# Side-chain swaps in a nanobody against CopZ

The target is the copper chaperone CopZ.

Target sequence: MKQQFSIEGMSCNHCAARVEETVSALDGVQKVKVNLKKANGTVKFDETKVQSEKICQAINGLGYKAEVI

Starting nanobody (VHH), numbered sequentially like the target: QVQLVESGGGLVQAGGSLRLSCAASGRTESIRMMGWFRQAPGKEREFVAAILGRYDFPYYADSVKGRFTISRDNAKNTVYLQMNSLKPEDTAVYYCAAVDSPKYKLSEAESYKYWGQGTQVTVSS

All structures and binding outcomes here come from computational prediction, not from measurement.

## Step 1

The binder takes tyrosine in place of Arg32 in CDR1 and leucine in place of Tyr104 in CDR3. Neither old residue has known contacts, because the starting design, the first baseline, cannot be placed reliably on CopZ. Predicted binding is reduced. The variant's placement is also uncertain, so no contact explains the drop.

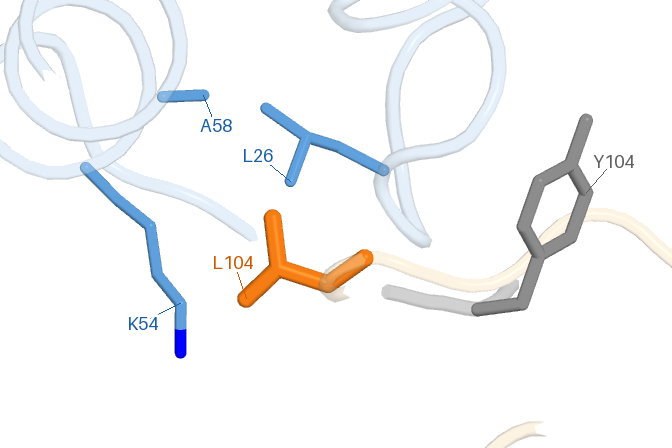
Leucine in place of Tyr104 near target Leu26, Lys54 and Ala58, with the old binder overlaid on the new pose (old side chain gray, new one orange, target residues blue). Only one of the repeated predictions is pictured each time, with dashes for its possible hydrogen bonds; some don't hold up in repeat predictions, and the text doesn't count them.

## Step 2

Arginine goes in place of both Gly53 in CDR2 and Leu106 in CDR3, again with no known contacts to start from. The variant scores below the baseline. It has no dependable pose either, leaving the cause open.

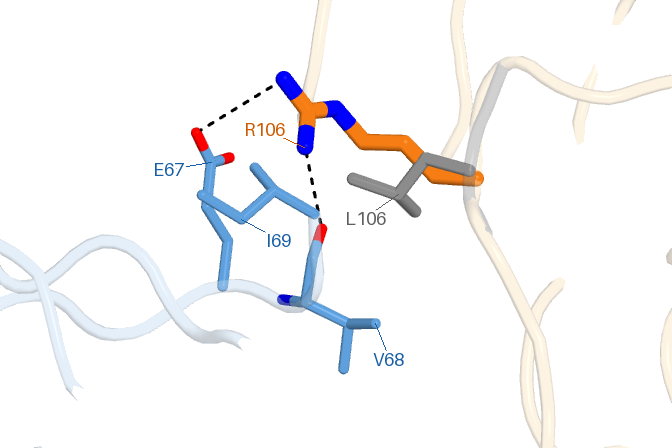
Arginine in place of Leu106 near target Glu67, Val68 and Ile69, with the old binder overlaid on the new pose.

## Step 3

This step puts leucine in place of Gly53 and arginine in place of Glu108 in CDR3, whose contacts are likewise unknown. Predicted binding is improved, and both swaps enter the baseline.

A defined interface now appears. Arg108 forms a salt bridge with target Asp27, though it also sits near the like charge of target Lys49. Leu53 makes no consistent contact. Removing a negative charge near Asp27 may help, as may stiffening CDR2 by replacing glycine, but the effects are not separated.

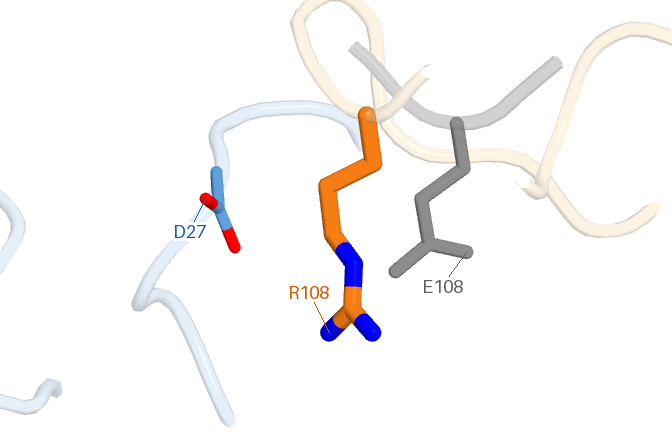
Arginine in place of Glu108, shown with target Asp27.

## Step 4

CDR2 takes tyrosine in place of Phe57 and tryptophan in place of Tyr59. Phe57 rests against target Thr22, Ala58, Gly61 and Leu62, and Tyr59 against target Leu26 and Lys54. Predicted binding is essentially unchanged, so the baseline stays.

Both new rings keep those partners. Tyr57 adds a hydrogen bond to the Ala58 backbone, and Trp59 also reaches Ala58. Aromatic rings seem to suit both sites, but the extra contacts bring no net gain.

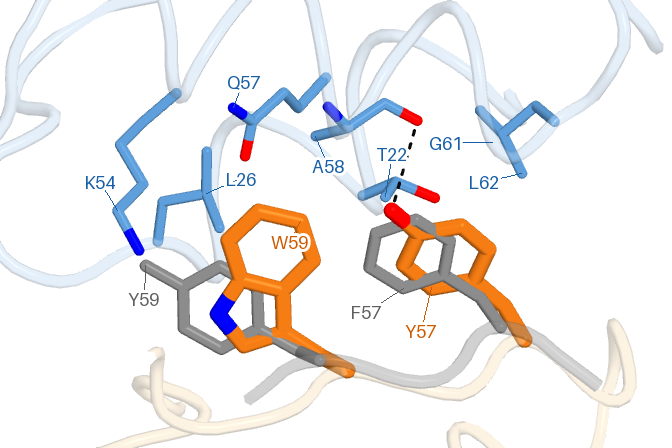
Tyrosine in place of Phe57 and tryptophan in place of Tyr59, with target Thr22, Leu26, Lys54, Ala58, Gly61 and Leu62.

## Step 5

Tyrosine in place of Phe57, on the same helical patch, is now paired with arginine in place of Lys105 in CDR3. Lys105 hydrogen-bonds to the backbone of target Ser24 and Val29 and lies along Ala25 and Asp27. The pair comes out far behind in the prediction.

The pose becomes uncertain. Since Tyr57 was tolerated in step 4, suspicion falls on Arg105, although it is not tested alone. Its broad guanidinium group may not fit where lysine's compact amine meets the backbone.

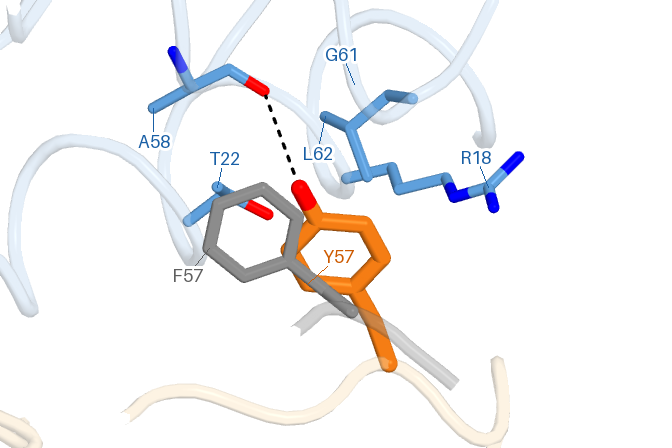
Tyrosine in place of Phe57, with target Arg18, Thr22, Ala58, Gly61 and Leu62.

## Step 6

The swaps are isoleucine in place of Phe57 and asparagine in place of Tyr59, the rings covering the target's Thr22 and Leu26 patches respectively. They are expected to reduce affinity. No reliable pose remains, perhaps because the smaller side chains cover too little nonpolar surface.

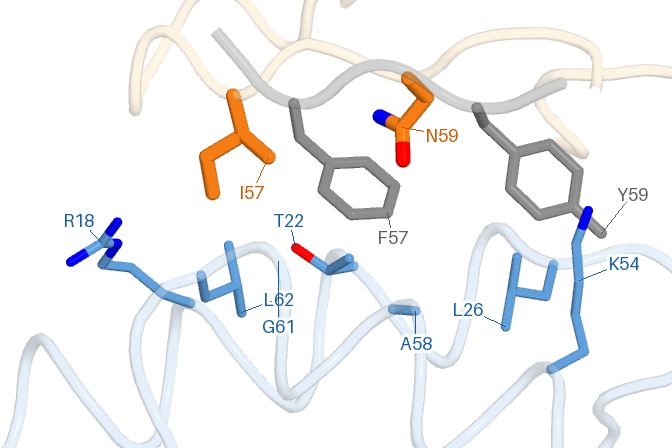
Isoleucine in place of Phe57 and asparagine in place of Tyr59, with target Thr22, Leu26, Lys54, Ala58 and Leu62.

## Step 7

Isoleucine in place of Phe57 is tried alone, where the ring meets target Thr22, Ala58, Gly61 and Leu62. This variant scores below the baseline and cannot be placed with confidence. Hydrophobicity alone is apparently insufficient: a flat ring probably lies better over small residues such as alanine and glycine than a branched chain does.

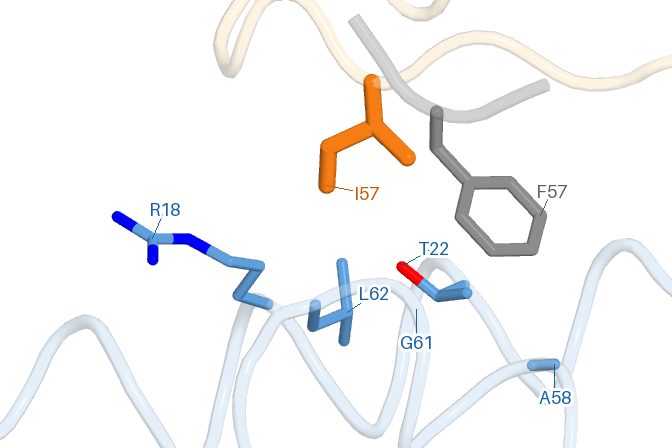
Isoleucine in place of Phe57, with target Arg18, Thr22, Ala58, Gly61 and Leu62.

## Step 8

Lysine goes in place of Leu52 in CDR2, which touches target Thr22, and in place of Arg108, the partner of target Asp27. Predicted binding is sharply reduced, and the interface is no longer defined. Burying a charge at position 52 could be costly, but either swap may contribute.

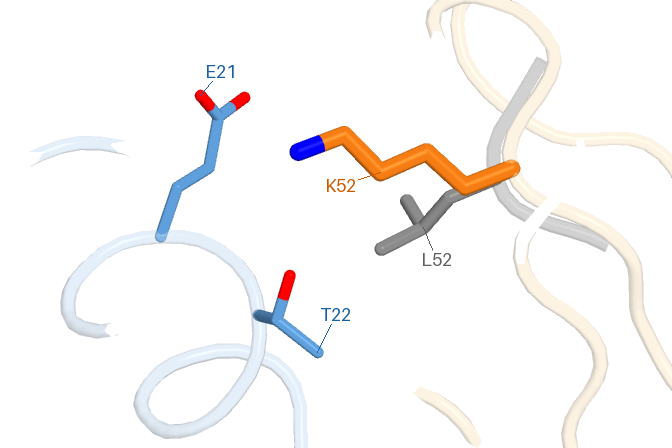
Lysine in place of Leu52 near target Glu21 and Thr22, with the variant overlaid on the earlier pose.

## Step 9

Serine in place of Arg108 changes the residue that pairs with target Asp27 near Lys49. The variant scores about level with the baseline, which keeps arginine.

Ser108 only grazes Asp27, so the salt bridge looks dispensable, perhaps because repulsion from Lys49 offsets it. The gain in step 3 may therefore owe more to losing glutamate, or to Leu53.

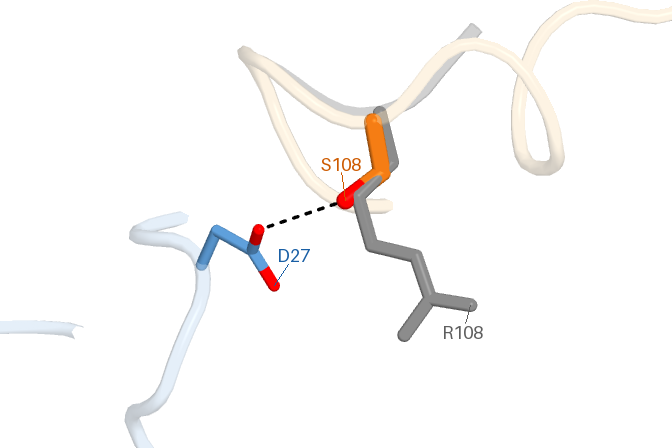
Serine in place of Arg108, shown with target Asp27.

## Step 10

The single swap is arginine in place of Leu106. Leucine leans on target Ala25, and the two residues share a backbone hydrogen bond. The variant falls far behind in the prediction and has no trustworthy pose. A long, charged side chain probably obstructs the close approach this bond needs.

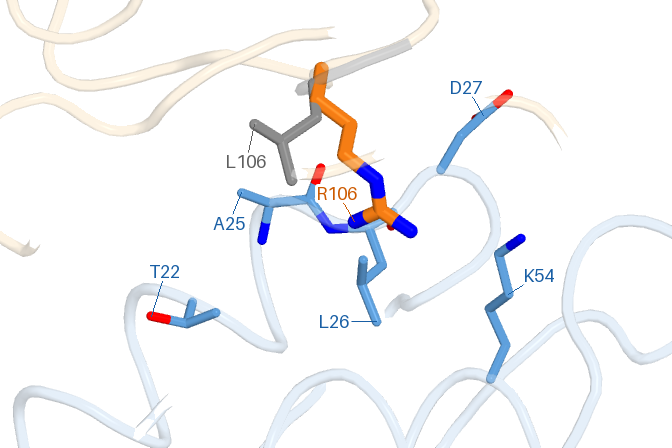
Arginine in place of Leu106 near target Ala25, Leu26 and Asp27, with the variant overlaid on the earlier pose.

## Step 11

Next comes alanine in place of Leu106, at the same contact with target Ala25. Predicted binding is greatly improved, and Ala106 joins the baseline.

The backbone hydrogen bond survives without the side-chain contact. Binder Tyr59 gains a hydrogen bond to the backbone of target Thr22 and touches Ala25. Meanwhile, binder Leu52 leaves Thr22, and binder Tyr55 loses its hydrogen bond to target Glu21. The small methyl group likely lets the loops settle more favorably against the helix.

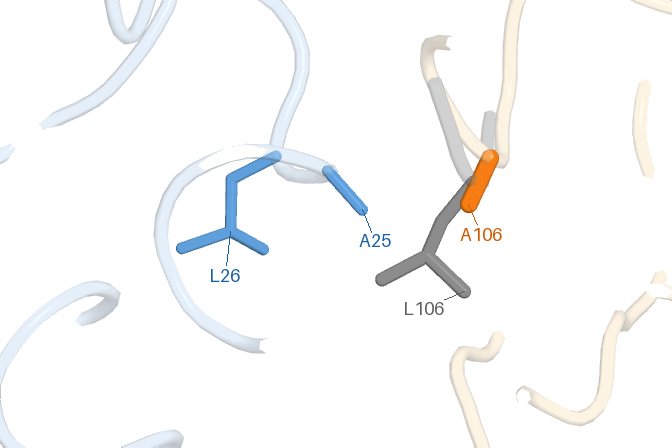
Alanine in place of Leu106, with target Ala25 and Leu26.

## Step 12

The binder takes arginine in place of Tyr55 in CDR2 and threonine in place of Ala106. Tyr55 lies against target Arg18 and Glu21, while Ala106 holds the backbone bond to Ala25. The variant scores far below the baseline.

Arg55 forms a salt bridge with Glu21 but sits against the positive Arg18. Thr106 keeps the backbone bond and restores side-chain contact with Ala25. Elsewhere, binder Arg54 pairs with Glu21, and binder Tyr60 and Lys65 gain hydrogen bonds to target Lys54 and Gln57. Binder Tyr104 loses its hydrogen bond to Glu21, and Lys105 its contact with Ala25. Charge repulsion, renewed crowding at 106, or both may outweigh the additions.

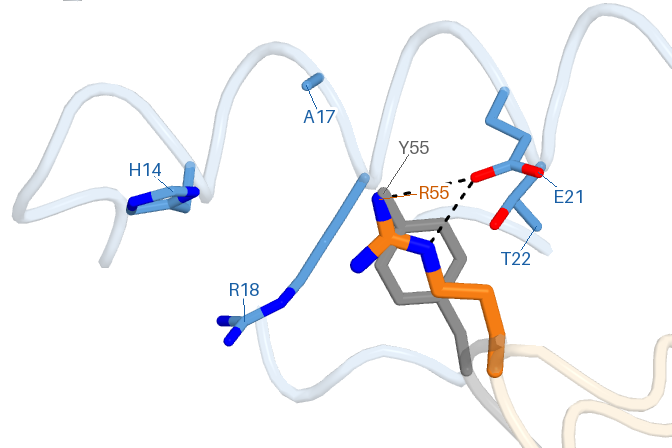
Arginine in place of Tyr55, with target His14, Ala17, Arg18, Glu21 and Thr22.

## Step 13

Leucine in place of Phe57 is combined with lysine in place of Arg108, at the target's Thr22 patch and Asp27 respectively. The combination is expected to reduce affinity greatly.

Leu57 keeps Thr22, Gly61 and Leu62 but misses Ala58, and Lys108 touches Asp27 without a salt bridge. New hydrogen bonds from binder Tyr55, Lys65 and Lys105 do not compensate. Given steps 7 and 9, the missing ring is the likelier cause, though both variants carrying Lys108 fare poorly.

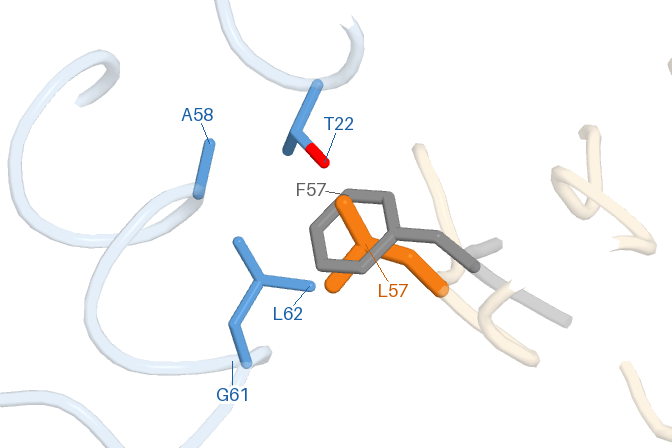
Leucine in place of Phe57, with target Thr22, Ala58, Gly61 and Leu62.

## Step 14

This step has glutamine in place of Tyr59 and asparagine in place of Lys105. Tyr59 bonds to the backbone of target Thr22 and covers Ala25 and Leu26; Lys105 bonds to the backbone of Ser24 and Val29. In the prediction, the variant comes out far behind, with its pose unresolved. The shorter amides may be unable to reach these backbone partners, though their individual costs are unknown.

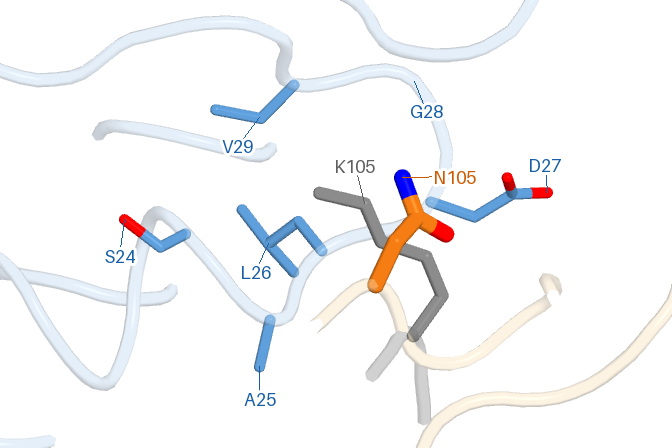
Asparagine in place of Lys105, with target residues Ser24 through Val29.

## Step 15

The swaps are tryptophan in place of Tyr59, which bonds to target Thr22, and arginine in place of Ser107 in CDR3, which only brushes target Asp27. Predicted binding is strongly reduced, and placement becomes unreliable.

Trp59 was tolerated in step 4, before Tyr59 gained its hydrogen bond. Losing that hydroxyl may matter now, or Arg107 may crowd the loop.

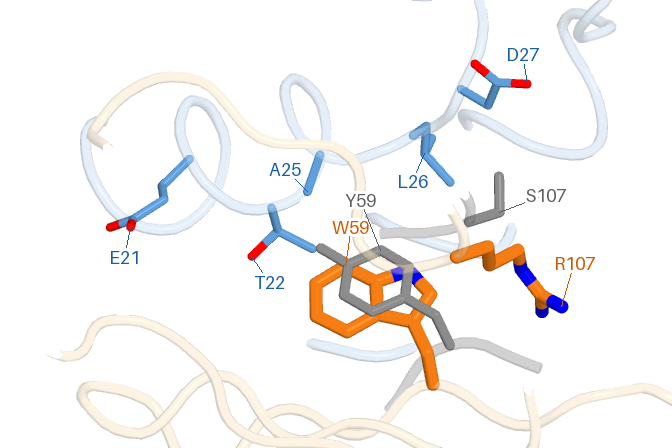
Tryptophan in place of Tyr59 and arginine in place of Ser107, with target Glu21, Thr22, Ala25, Leu26 and Asp27.

## Step 16

Tryptophan goes in place of Tyr55, which contacts target Arg18 and Glu21, and phenylalanine in place of Tyr104, which hydrogen-bonds to Glu21 and touches Ala25. The pair is expected to enhance affinity and becomes the baseline.

Trp55 spreads over His14, Ala17, Arg18 and Glu21 and hydrogen-bonds to Glu21. Phe104 keeps Ala25 but gives up the hydrogen bond, while binder Arg54 gains a salt bridge with Glu21. Broader helix coverage and the exchange of Glu21's partners plausibly help, but neither swap is isolated.

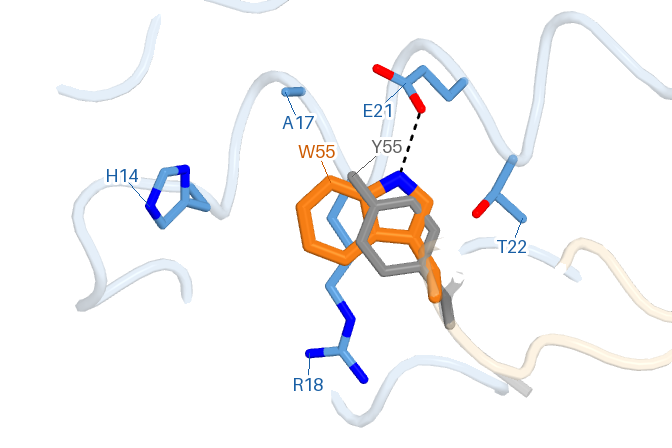
Tryptophan in place of Tyr55, with target His14, Ala17, Arg18, Glu21 and Thr22.

## What CopZ wants from a binder

The best design carries Leu53, Trp55, Phe104, Ala106 and Arg108. It scores far above the start and has a confidently predicted interface.

Final sequence: QVQLVESGGGLVQAGGSLRLSCAASGRTESIRMMGWFRQAPGKEREFVAAILLRWDFPYYADSVKGRFTISRDNAKNTVYLQMNSLKPEDTAVYYCAAVDSPKFKASRAESYKYWGQGTQVTVSS

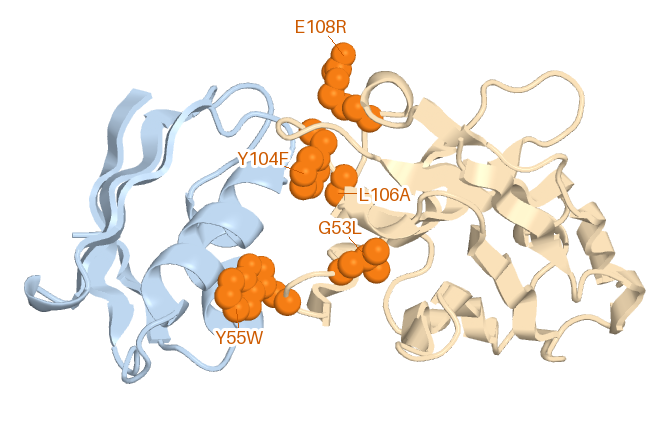
The final complex, with the target pale blue, the binder pale orange and side chains that differ from the start as orange spheres.

In CDR2, the predictions favor aromatic rings against the target's helices: tryptophan at 55 across the His14 to Glu21 face, phenylalanine at 57 over Thr22, Ala58, Gly61 and Leu62, and tyrosine at 59 bonded to the Thr22 backbone. Binder Leu52 and Arg54 meet target Glu21 through packing and a salt bridge.

In CDR3, they favor phenylalanine at 104 against target Ala25, lysine at 105 reaching the backbone of Ser24 and Val29, and, most clearly, a small alanine at 106 beside the backbone bond to Ala25. Position 108 accepts arginine or serine.

They disfavor aliphatic replacements at 57 and bulk at 106. With less certainty, because these swaps come only in pairs, they also argue against replacing Lys105, putting amides at 59, lysine at 52 or 108, or arginine at 107, and placing a positive charge at 55 beside target Arg18.